Nanobody edits against YciN: can you call each one?

The target is YciN, a small protein from Providencia, shown here as a sequence that may be only one domain of it. The binder is a nanobody. Residues in both chains are numbered sequentially along the sequences shown, so the nanobody numbers do not follow an antibody scheme.

Target sequence: MQDNIQYITKDKLIEKANKIIQEHDDFIHGMFVDSVEQHRDTLVFKGEFFLDANGIPTTKSTAAFNMYKHLSHILSAQFHLK
Starting nanobody: QVQLQESGGGLVQAGGSLRLSCTVSGRIFSNYILGWFRQAAGKGREFVAAMDPEGTYPYHTDSVKGRFTISKDSAKNTMYLQMNSLKPEDTAVYYCAHMVPVIYNGRGVLQFNWGQGTQVTVSS

This is the structural model for those sequences.
Amino acid sequence: MQDNIQYITKDKLIEKANKIIQEHDDFIHGMFVDSVEQHRDTLVFKGEFFLDANGIPTTKSTAAFNMYKHLSHILSAQFHLK
Amino acid sequence: QVQLQESGGGLVQAGGSLRLSCTVSGRIFSNYILGWFRQAAGKGREFVAAMDPEGTYPYHTDSVKGRFTISKDSAKNTMYLQMNSLKPEDTAVYYCAHMVPVIYNGRGVLQFNWGQGTQVTVSS
């Protein structure tokens, strides 16, 4: 049984998440997260959603959701918000 | 073909709450987003909120953030929009939408499938 969950502040977790994003093969210019919430054992990240000039979602919006799901998957295994 | 049906609209006084539902059926793509739009009389459709297929990662526009919550019941293939602290400016026909990234003429675009809409009227 793995017990290596680290408790971390929100600001530090967002910083780690954005570093992961910038280094990811699927990085899109302007992609970032600016908030995270703890839902039981799951971290839920939110950030840039890539709306167009008329405020409508774009194909980059789907890419953003896929990245935020990736962040949740890898970081929830290691961290829990304080 | 994906099919979407909204329900739960109605008349409510300012400050009140409503919960809209959207049932989703038919063929579902693996890479898509679900969302809510609204259209006030004489205006174009306005984006309100979206979420991933599993209902884990919501996005809300600034005009509704903190008041509206998009969610999904995975067991029922049903998307919801919980609307609290309603204002007269929220009066509109609300549409749920299924949005799929596709390639058209060498460009990525979102393909939209719409429900028929449900009227929300907020009186002062």

Every structure and every outcome below is computed, not measured: the effects are likely, but nobody has verified them at the bench.

In the starting model, the nanobody sits on a largely nonpolar face of the target. From CDR2, Y57 lies across the target's V44, F65, Y68, K69 and S72, with a hydrogen bond to S72, while Y59 rests on the target's F49 and L51. E54 forms a salt bridge with the target's K69, D52 touches F65, and P58 touches K46. From CDR1, I33 meets the target's T62 and F65. From CDR3, M99, P101 and L110 cover the loop and helix start around the target's P57, T58, T59 and T62. Framework residues F37 and F47 reach the target's I56, P57, F49 and L51. This design is the first parent. An edit joins the parent only when its mutant scores above it.

1. Q: Y59S swaps a large aromatic residue in CDR2 for a small polar one. Does the mutant score above or below the parent?
A: Far below, so Y59 stays. In the parent, Y59 packs against the target's F49 and L51. With S59 the model no longer settles on a trustworthy placement, so there are no new contacts to read. A likely reason is that serine is too small and polar to replace the aromatic ring beside two nonpolar residues.

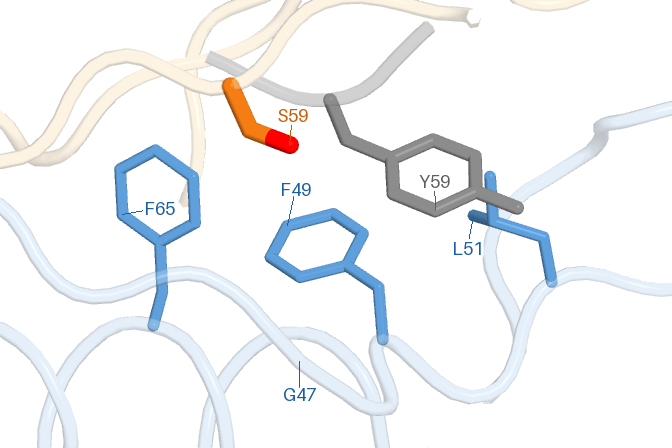
Close-up of Y59S, with the old side chain in gray, the new one in orange, and the target's G47, F49, L51 and F65 in blue. The close-ups each come from a single predicted structure, whose polar contacts are dashed; the description keeps to bonds found in a majority of the models.

2. Q: I33L + Y59K changes one nonpolar residue in CDR1 for another, and puts a positive charge at 59 in CDR2. Is predicted binding stronger or weaker?
A: Much weaker, and the parent is unchanged. I33 had been packing on the target's T62 and F65, and Y59 on its F49 and L51; the mutant gives no dependable pose. Lysine's charge probably sits badly against F49 and L51, but the two edits came together, so the share owed to I33L is unknown.

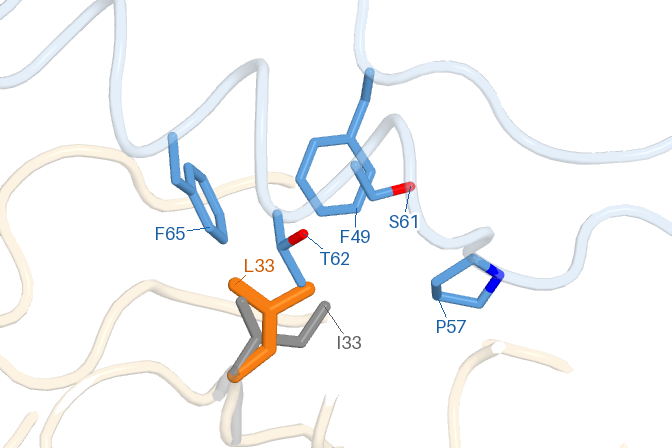
Close-up of I33L, the variant laid onto the parent's pose, with the target's F49, P57, S61, T62 and F65.

3. Q: N31Q lengthens a polar side chain in CDR1 by one carbon. Beneficial, neutral or deleterious?
A: It is predicted to be neutral, and N31 is kept. N31 only grazes the target's T62 and N66, and Q31 makes no lasting contact at all. Elsewhere the binder shifts a little: Y57 trades its hydrogen bond to the target's S72 for one to the backbone of F45, L110 gains T62 and F112 gains I56, while A50 loses F49 and Y59 loses L51. The similar polarity of the two side chains, and the slight role of N31, may be why so little changes.

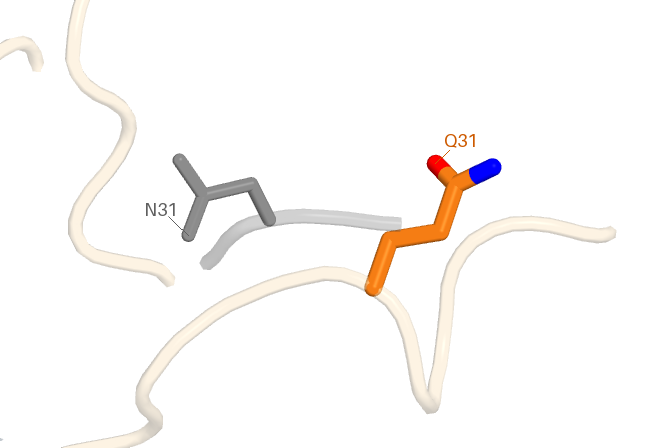
Close-up of N31Q, the old binder laid onto the new pose; no target residue is close enough to be drawn.

4. Q: M99R + P101L alters two nonpolar positions in CDR3, making one positively charged and the other larger. Ahead or behind?
A: The mutant comes out far behind in the prediction, and neither edit is kept. M99 had packed on the target's P57, and P101 on its T59 and T62. No reliable pose replaces them. Arginine's charge is a plausible problem next to nonpolar P57, though the pair cannot be separated here.

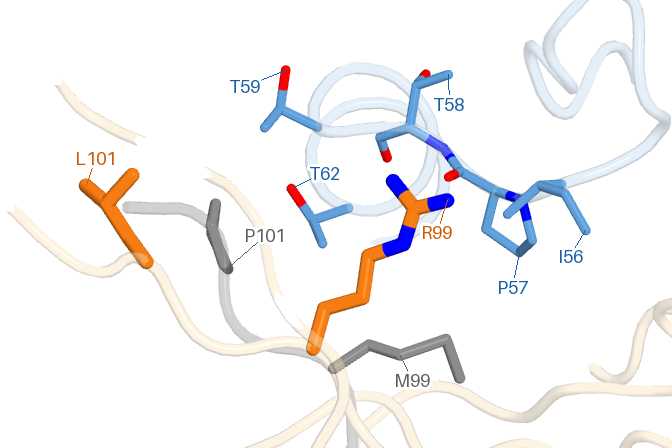
Close-up of M99R and P101L, the variant laid onto the parent's pose, with the target's I56, P57, T58, T59 and T62.

5. Q: Y59E + P101Q places a negative charge in CDR2 and a polar amide in CDR3. Does this outperform the parent in silico?
A: No, it underperforms by a wide margin, and the parent stands. The edits replace Y59, which covers the target's F49 and L51, and P101, which covers T59 and T62. The model finds no placement it can stand behind. Both new side chains are more polar than the ones they replace, which probably suits these contacts poorly; which edit costs more is unresolved.

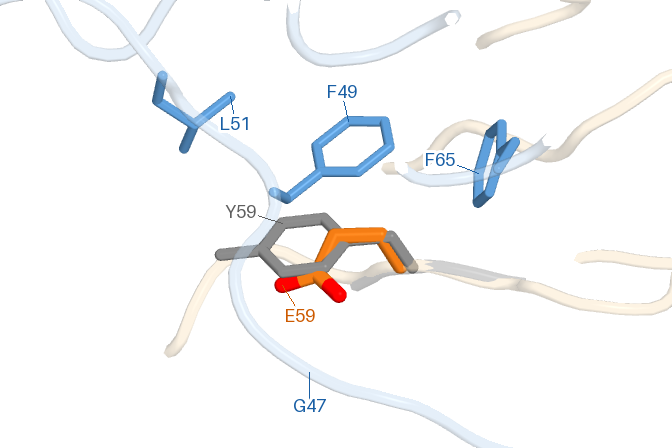
Close-up of Y59E, the variant laid onto the parent's pose, with the target's G47, F49, L51 and F65.

6. Q: D52V + L110V removes a negative charge from CDR2 and trims a nonpolar side chain in CDR3. Which way does the prediction go?
A: Strongly down, so D52 and L110 remain. D52 touches the target's F65, while L110 packs on P57, T58 and T59. Once more the mutant yields no pose worth interpreting. Valine is smaller than leucine and may fill the space at 110 less well, but the loss of the acid at 52 could matter just as much.

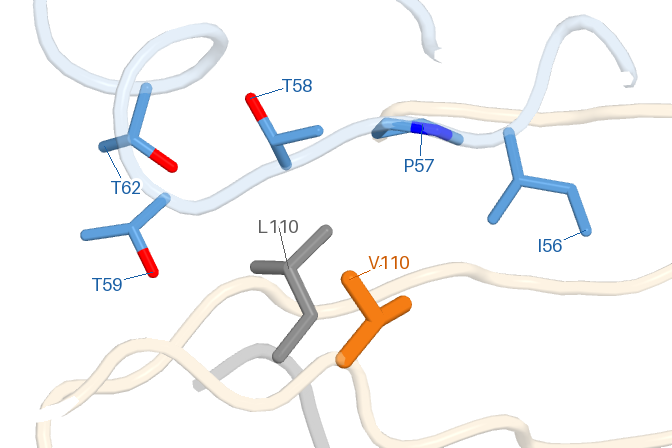
Close-up of L110V, with the target's I56, P57, T58, T59 and T62.

7. Q: G108E gives a CDR3 position that has no side chain a long, negatively charged one. Is the edit beneficial?
A: Yes, it is predicted to be beneficial, and E108 joins the parent. G108 only brushes the target's T59, whereas E108 packs against it. Around it, Y57 now hydrogen-bonds to the backbone of the target's F45 instead of to S72, Y59 gains K46 but loses L51, the backbone of H60 hydrogen-bonds to K46, and A50 loses F49. The simplest inference is that a side chain now covers T59 where there was none.

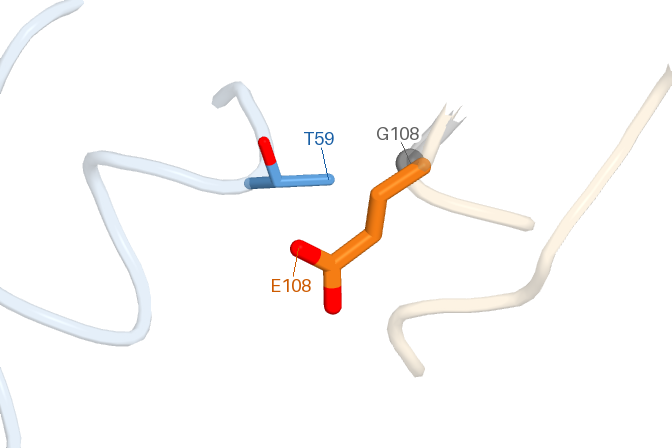
Close-up of G108E, with the target's T59.

8. Q: N31D + Q111Y introduces a negative charge in CDR1 and an aromatic ring in CDR3. Does the mutant score above its parent?
A: It scores below, by a clear but not extreme margin, so both edits are dropped. N31 was only skimming the target's N66, and D31 holds nothing steadily. Position 111 has no lasting contact before or after. The one other change is that A50 loses the target's F65. These contacts are too thin to explain the drop or to say which edit caused it.

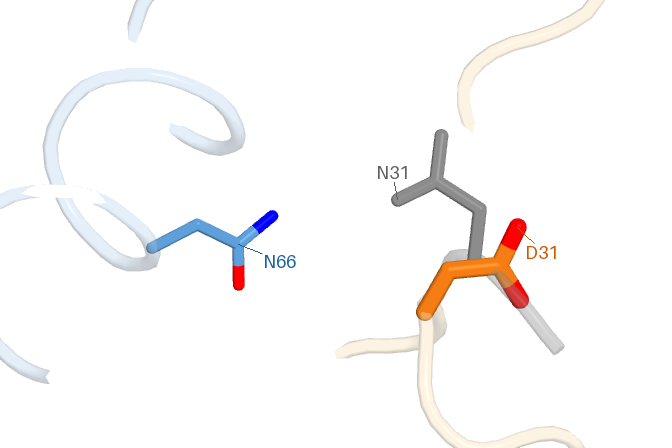
Close-up of N31D, with the target's N66.

9. Q: D52F replaces a small acid in CDR2 with a large aromatic residue. Is predicted binding stronger or weaker?
A: Far weaker, and D52 stays. In the current parent, D52 packs on the target's F65 and K69 and forms a salt bridge with K69. F52 leaves the model without a convincing pose. Phenylalanine has no charge to pair with the lysine, which is a likely part of the loss, and here the edit stands alone.

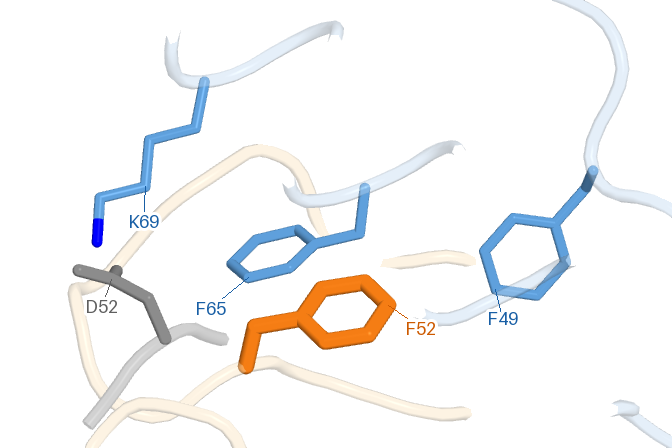
Close-up of D52F, with the target's F49, F65 and K69.

10. Q: N31Y + I33V enlarges one CDR1 side chain and shortens another. Ahead or behind?
A: Far behind, and the parent keeps N31 and I33. This time there is a pose to inspect. V33 still packs on the target's F65 but gives up T62, and Y31 finds no steady partner where N31 had lightly touched N66. L110 picks up T62 and F112 picks up P57, while A50 loses F65. Valine's smaller size may account for the lost T62 contact, but the blame cannot be divided between the two edits.

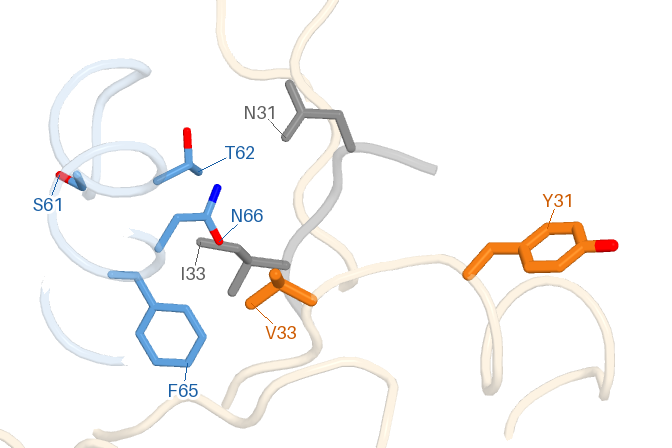
Close-up of N31Y and I33V, with the target's S61, T62, F65 and N66.

11. Q: T56M + Y57L makes two neighbours in CDR2 nonpolar and gives up an aromatic ring. How does the mutant fare?
A: It outperforms the parent in silico, and both edits are carried forward. T56 had only a light touch on the target's K69; M56 packs on it. L57 keeps F65, Y68 and K69 but loses V44, S72 and the hydrogen bond to F45's backbone. N31 gains a hydrogen bond to the target's N66, A50 gains F49, and Y59 regains L51. Three contacts with K46 go: Y59's packing, the H60 backbone hydrogen bond and the D62 salt bridge. Methionine's longer nonpolar side chain may help by covering more of K69, although the two edits are not tested apart.

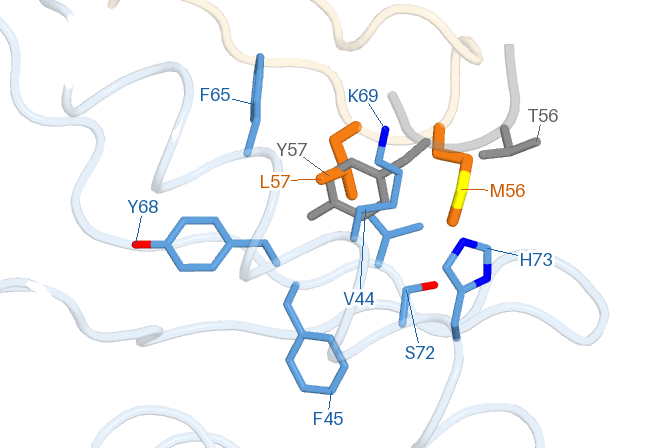
Close-up of T56M and Y57L, with the target's V44, F45, F65, Y68, K69, S72 and H73.

12. Q: L57V + P101V shortens the side chain at 57 in CDR2 and swaps one nonpolar residue for another in CDR3. Beneficial, neutral or deleterious?
A: Beneficial in the prediction, so V57 and V101 enter the parent. V57 keeps the target's F65, Y68 and K69 and adds F49. V101 packs on T59 and T62, just as P101 did. N31's hydrogen bond moves from N66 to T62, E54 now packs on K69, and F47 exchanges F49 for G55, while F37 loses P57. The smaller residue at 57 may let the surfaces settle closer, but V101 could share the credit.

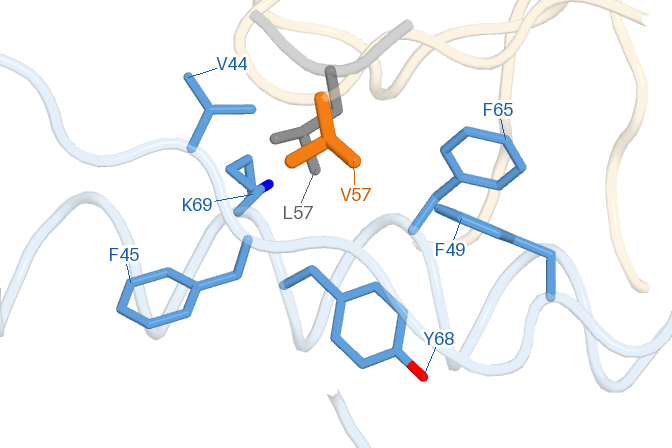
Close-up of L57V, with the target's V44, F45, F49, F65, Y68 and K69.

13. Q: V57W puts the largest aromatic side chain at that same CDR2 position. Does it score above or below?
A: Far below, and V57 stays. W57 actually reaches more widely, adding the target's V44 and S72 to F65, Y68 and K69, though it loses F49. F47 and A50 both gain F49, but N31 loses its hydrogen bond to T62, F47 loses G55 and A50 loses F65. Wider reach does not rescue the score; the likely inference is that tryptophan is too bulky for this version of the interface.

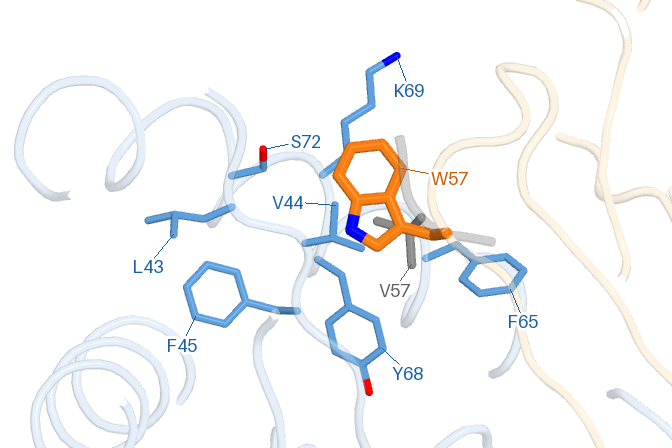
Close-up of V57W, with the target's L43, V44, F45, F65, Y68, K69 and S72.

14. Q: Y32T + V101L shrinks an aromatic residue in CDR1 and slightly enlarges a nonpolar one in CDR3. Which way?
A: Neither: the mutant lands about level with the parent, which is kept. T32 has no steady contact, so the hydrogen bond from residue 32's backbone to the target's N66 is gone. L101 holds T59 but not T62. N31 also loses its bond to T62, and D52 loses F65. In return, the backbone of S30 hydrogen-bonds to K69, I33 gains S61 and P58 gains V44. These gains and losses may roughly cancel.

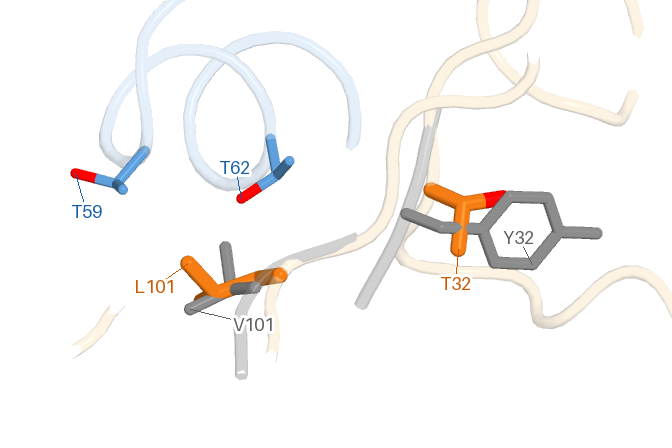
Close-up of Y32T and V101L, with the target's T59 and T62.

15. Q: P58I exchanges one nonpolar CDR2 residue for another. Does predicted binding change?
A: It weakens greatly, and P58 is retained. P58 lightly touches the target's V44, K46 and F65, while I58 packs firmly on F65. F37 gains P57, F47 gains F65, and D52 gains a salt bridge with K69. Against that, N31 loses its hydrogen bond to T62, I33 loses T62 and F47 loses G55. Since the new residue is also nonpolar and makes a firmer contact of its own, these changes do not really explain so large a fall.

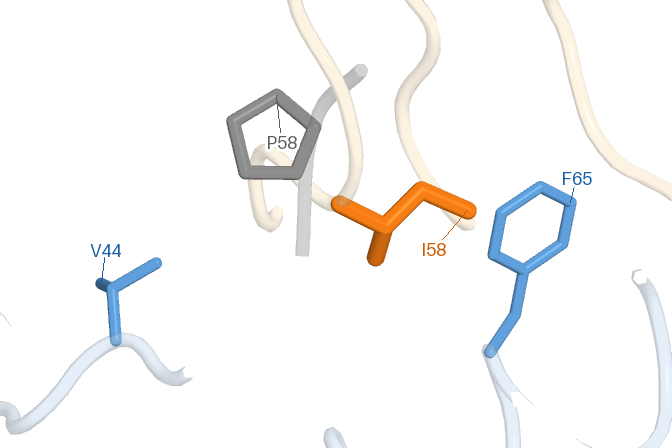
Close-up of P58I, with the target's V44 and F65.

16. Q: D52A + F112M cuts an acid in CDR2 down to a methyl group and replaces an aromatic residue in CDR3. Does the mutant come out ahead?
A: It comes out far behind, and the parent is unchanged. D52 packs on the target's F65 and K69, and F112 grazes I56 and P57. The model offers no firm pose for the mutant. Alanine has neither the size nor the negative charge to replace aspartate beside K69, a probable contributor, but F112M may also play a part.

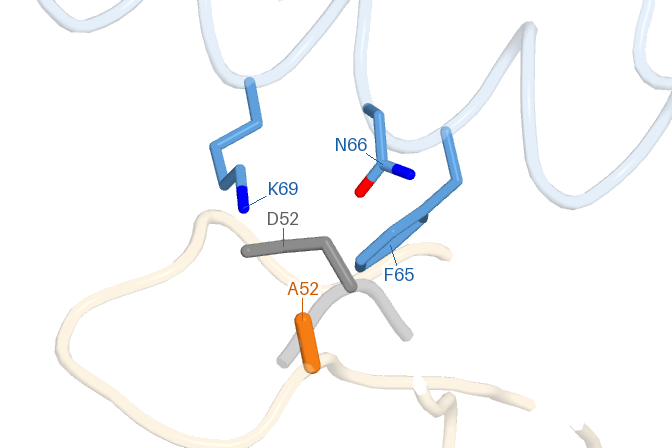
Close-up of D52A, with the target's F65, N66 and K69.

17. Q: E54K + F112W reverses a charge in CDR2 and enlarges an aromatic residue in CDR3. Stronger or weaker?
A: Predicted binding is far weaker, and neither edit is adopted. E54 packs on the target's K69, forms a salt bridge with it and hydrogen-bonds to H73; F112 has only light contact with I56 and P57. No settled pose emerges. Lysine at 54 would set like charges near each other at K69, a likely cause, though F112W is not tested alone.

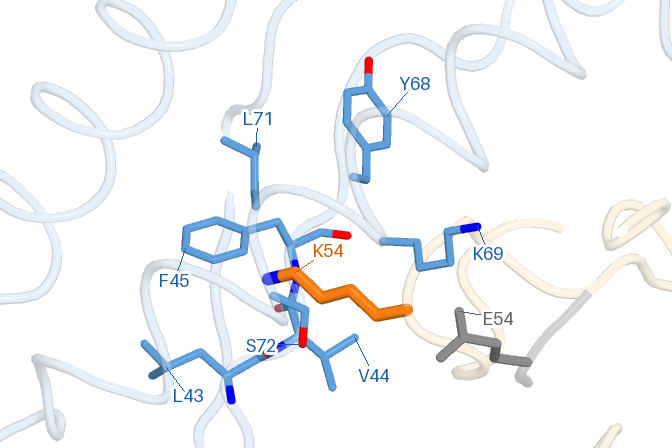
Close-up of E54K, the variant laid onto the parent's pose, with the target's L43, V44, F45, Y68, K69, L71 and S72.

18. Q: V57Y + V109T returns an aromatic ring to 57 in CDR2 and makes a CDR3 residue polar. Beneficial or deleterious?
A: Strongly deleterious in the prediction, so V57 and V109 stay. Y57 adds the target's V44 and S72, with hydrogen bonds to S72 and to the backbone of Y68, but loses F49. Position 109 only skims T59 either way. F47 and A50 gain F49, yet F47 loses G55, and E54 loses both its packing on K69 and its hydrogen bond to H73. The larger ring may crowd its surroundings, including E54, although V109T came along with it.

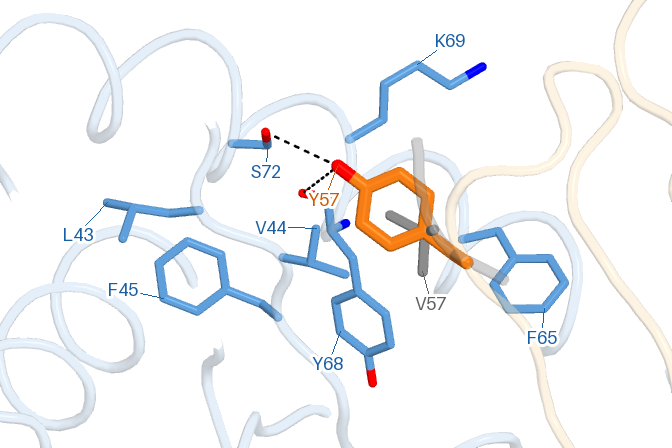
Close-up of V57Y, with the target's L43, V44, F45, F65, Y68, K69 and S72.

The overall best is the parent formed at mutant 12. It differs from the start by T56M, Y57V (reached by way of leucine), P101V and G108E. It ranks far above the starting design, and the model is confident of its interface.

Final nanobody: QVQLQESGGGLVQAGGSLRLSCTVSGRIFSNYILGWFRQAAGKGREFVAAMDPEGMVPYHTDSVKGRFTISKDSAKNTMYLQMNSLKPEDTAVYYCAHMVVVIYNGREVLQFNWGQGTQVTVSS

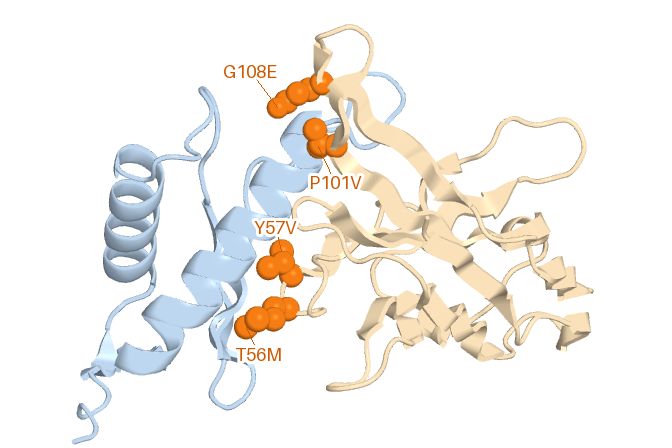
The whole final complex, with the target in pale blue, the binder in pale orange, and the side chains that differ from the start as orange spheres.

What this target wants from a binder

The predictions favor a nonpolar surface with a few well-placed acids. At 59, keep tyrosine against the target's F49 and L51: serine alone fails badly, and lysine and glutamate fail in pairs. At 57, favor a compact nonpolar residue over F49, F65, Y68 and K69. Valine is in the best design and leucine served before it, while tryptophan alone and tyrosine in a pair fall far behind there. Tyrosine did sit at 57 in the start, so the preference may depend on the surrounding residues.

Near the target's K69, the predictions favor negative charge. Aspartate at 52 looks important: phenylalanine alone is far worse, as are valine and alanine in pairs. Glutamate at 54 also reaches H73, and reversing its charge coincides with a large loss. Methionine at 56 adds contact with K69, but its benefit was never separated from that of Y57L.

In CDR3, glutamate at 108 is the clearest gain, since it was tested alone; it covers the target's T59. Around P57, T58, T59 and T62, the best design keeps M99, V101 and L110, all nonpolar. Arginine at 99 and glutamine at 101 appear only in failing pairs, so avoiding them is sensible rather than proven. At 101, leucine is neutral in one pair and part of a large loss in another.

In CDR1, isoleucine at 33 suits the target's T62 and F65, though its replacements were tried only in pairs. Position 31 tolerates glutamine. P58 is best left alone, even though its contacts do not show why. The broader lesson is that added contacts do not guarantee a better prediction: size and charge must suit the particular spot.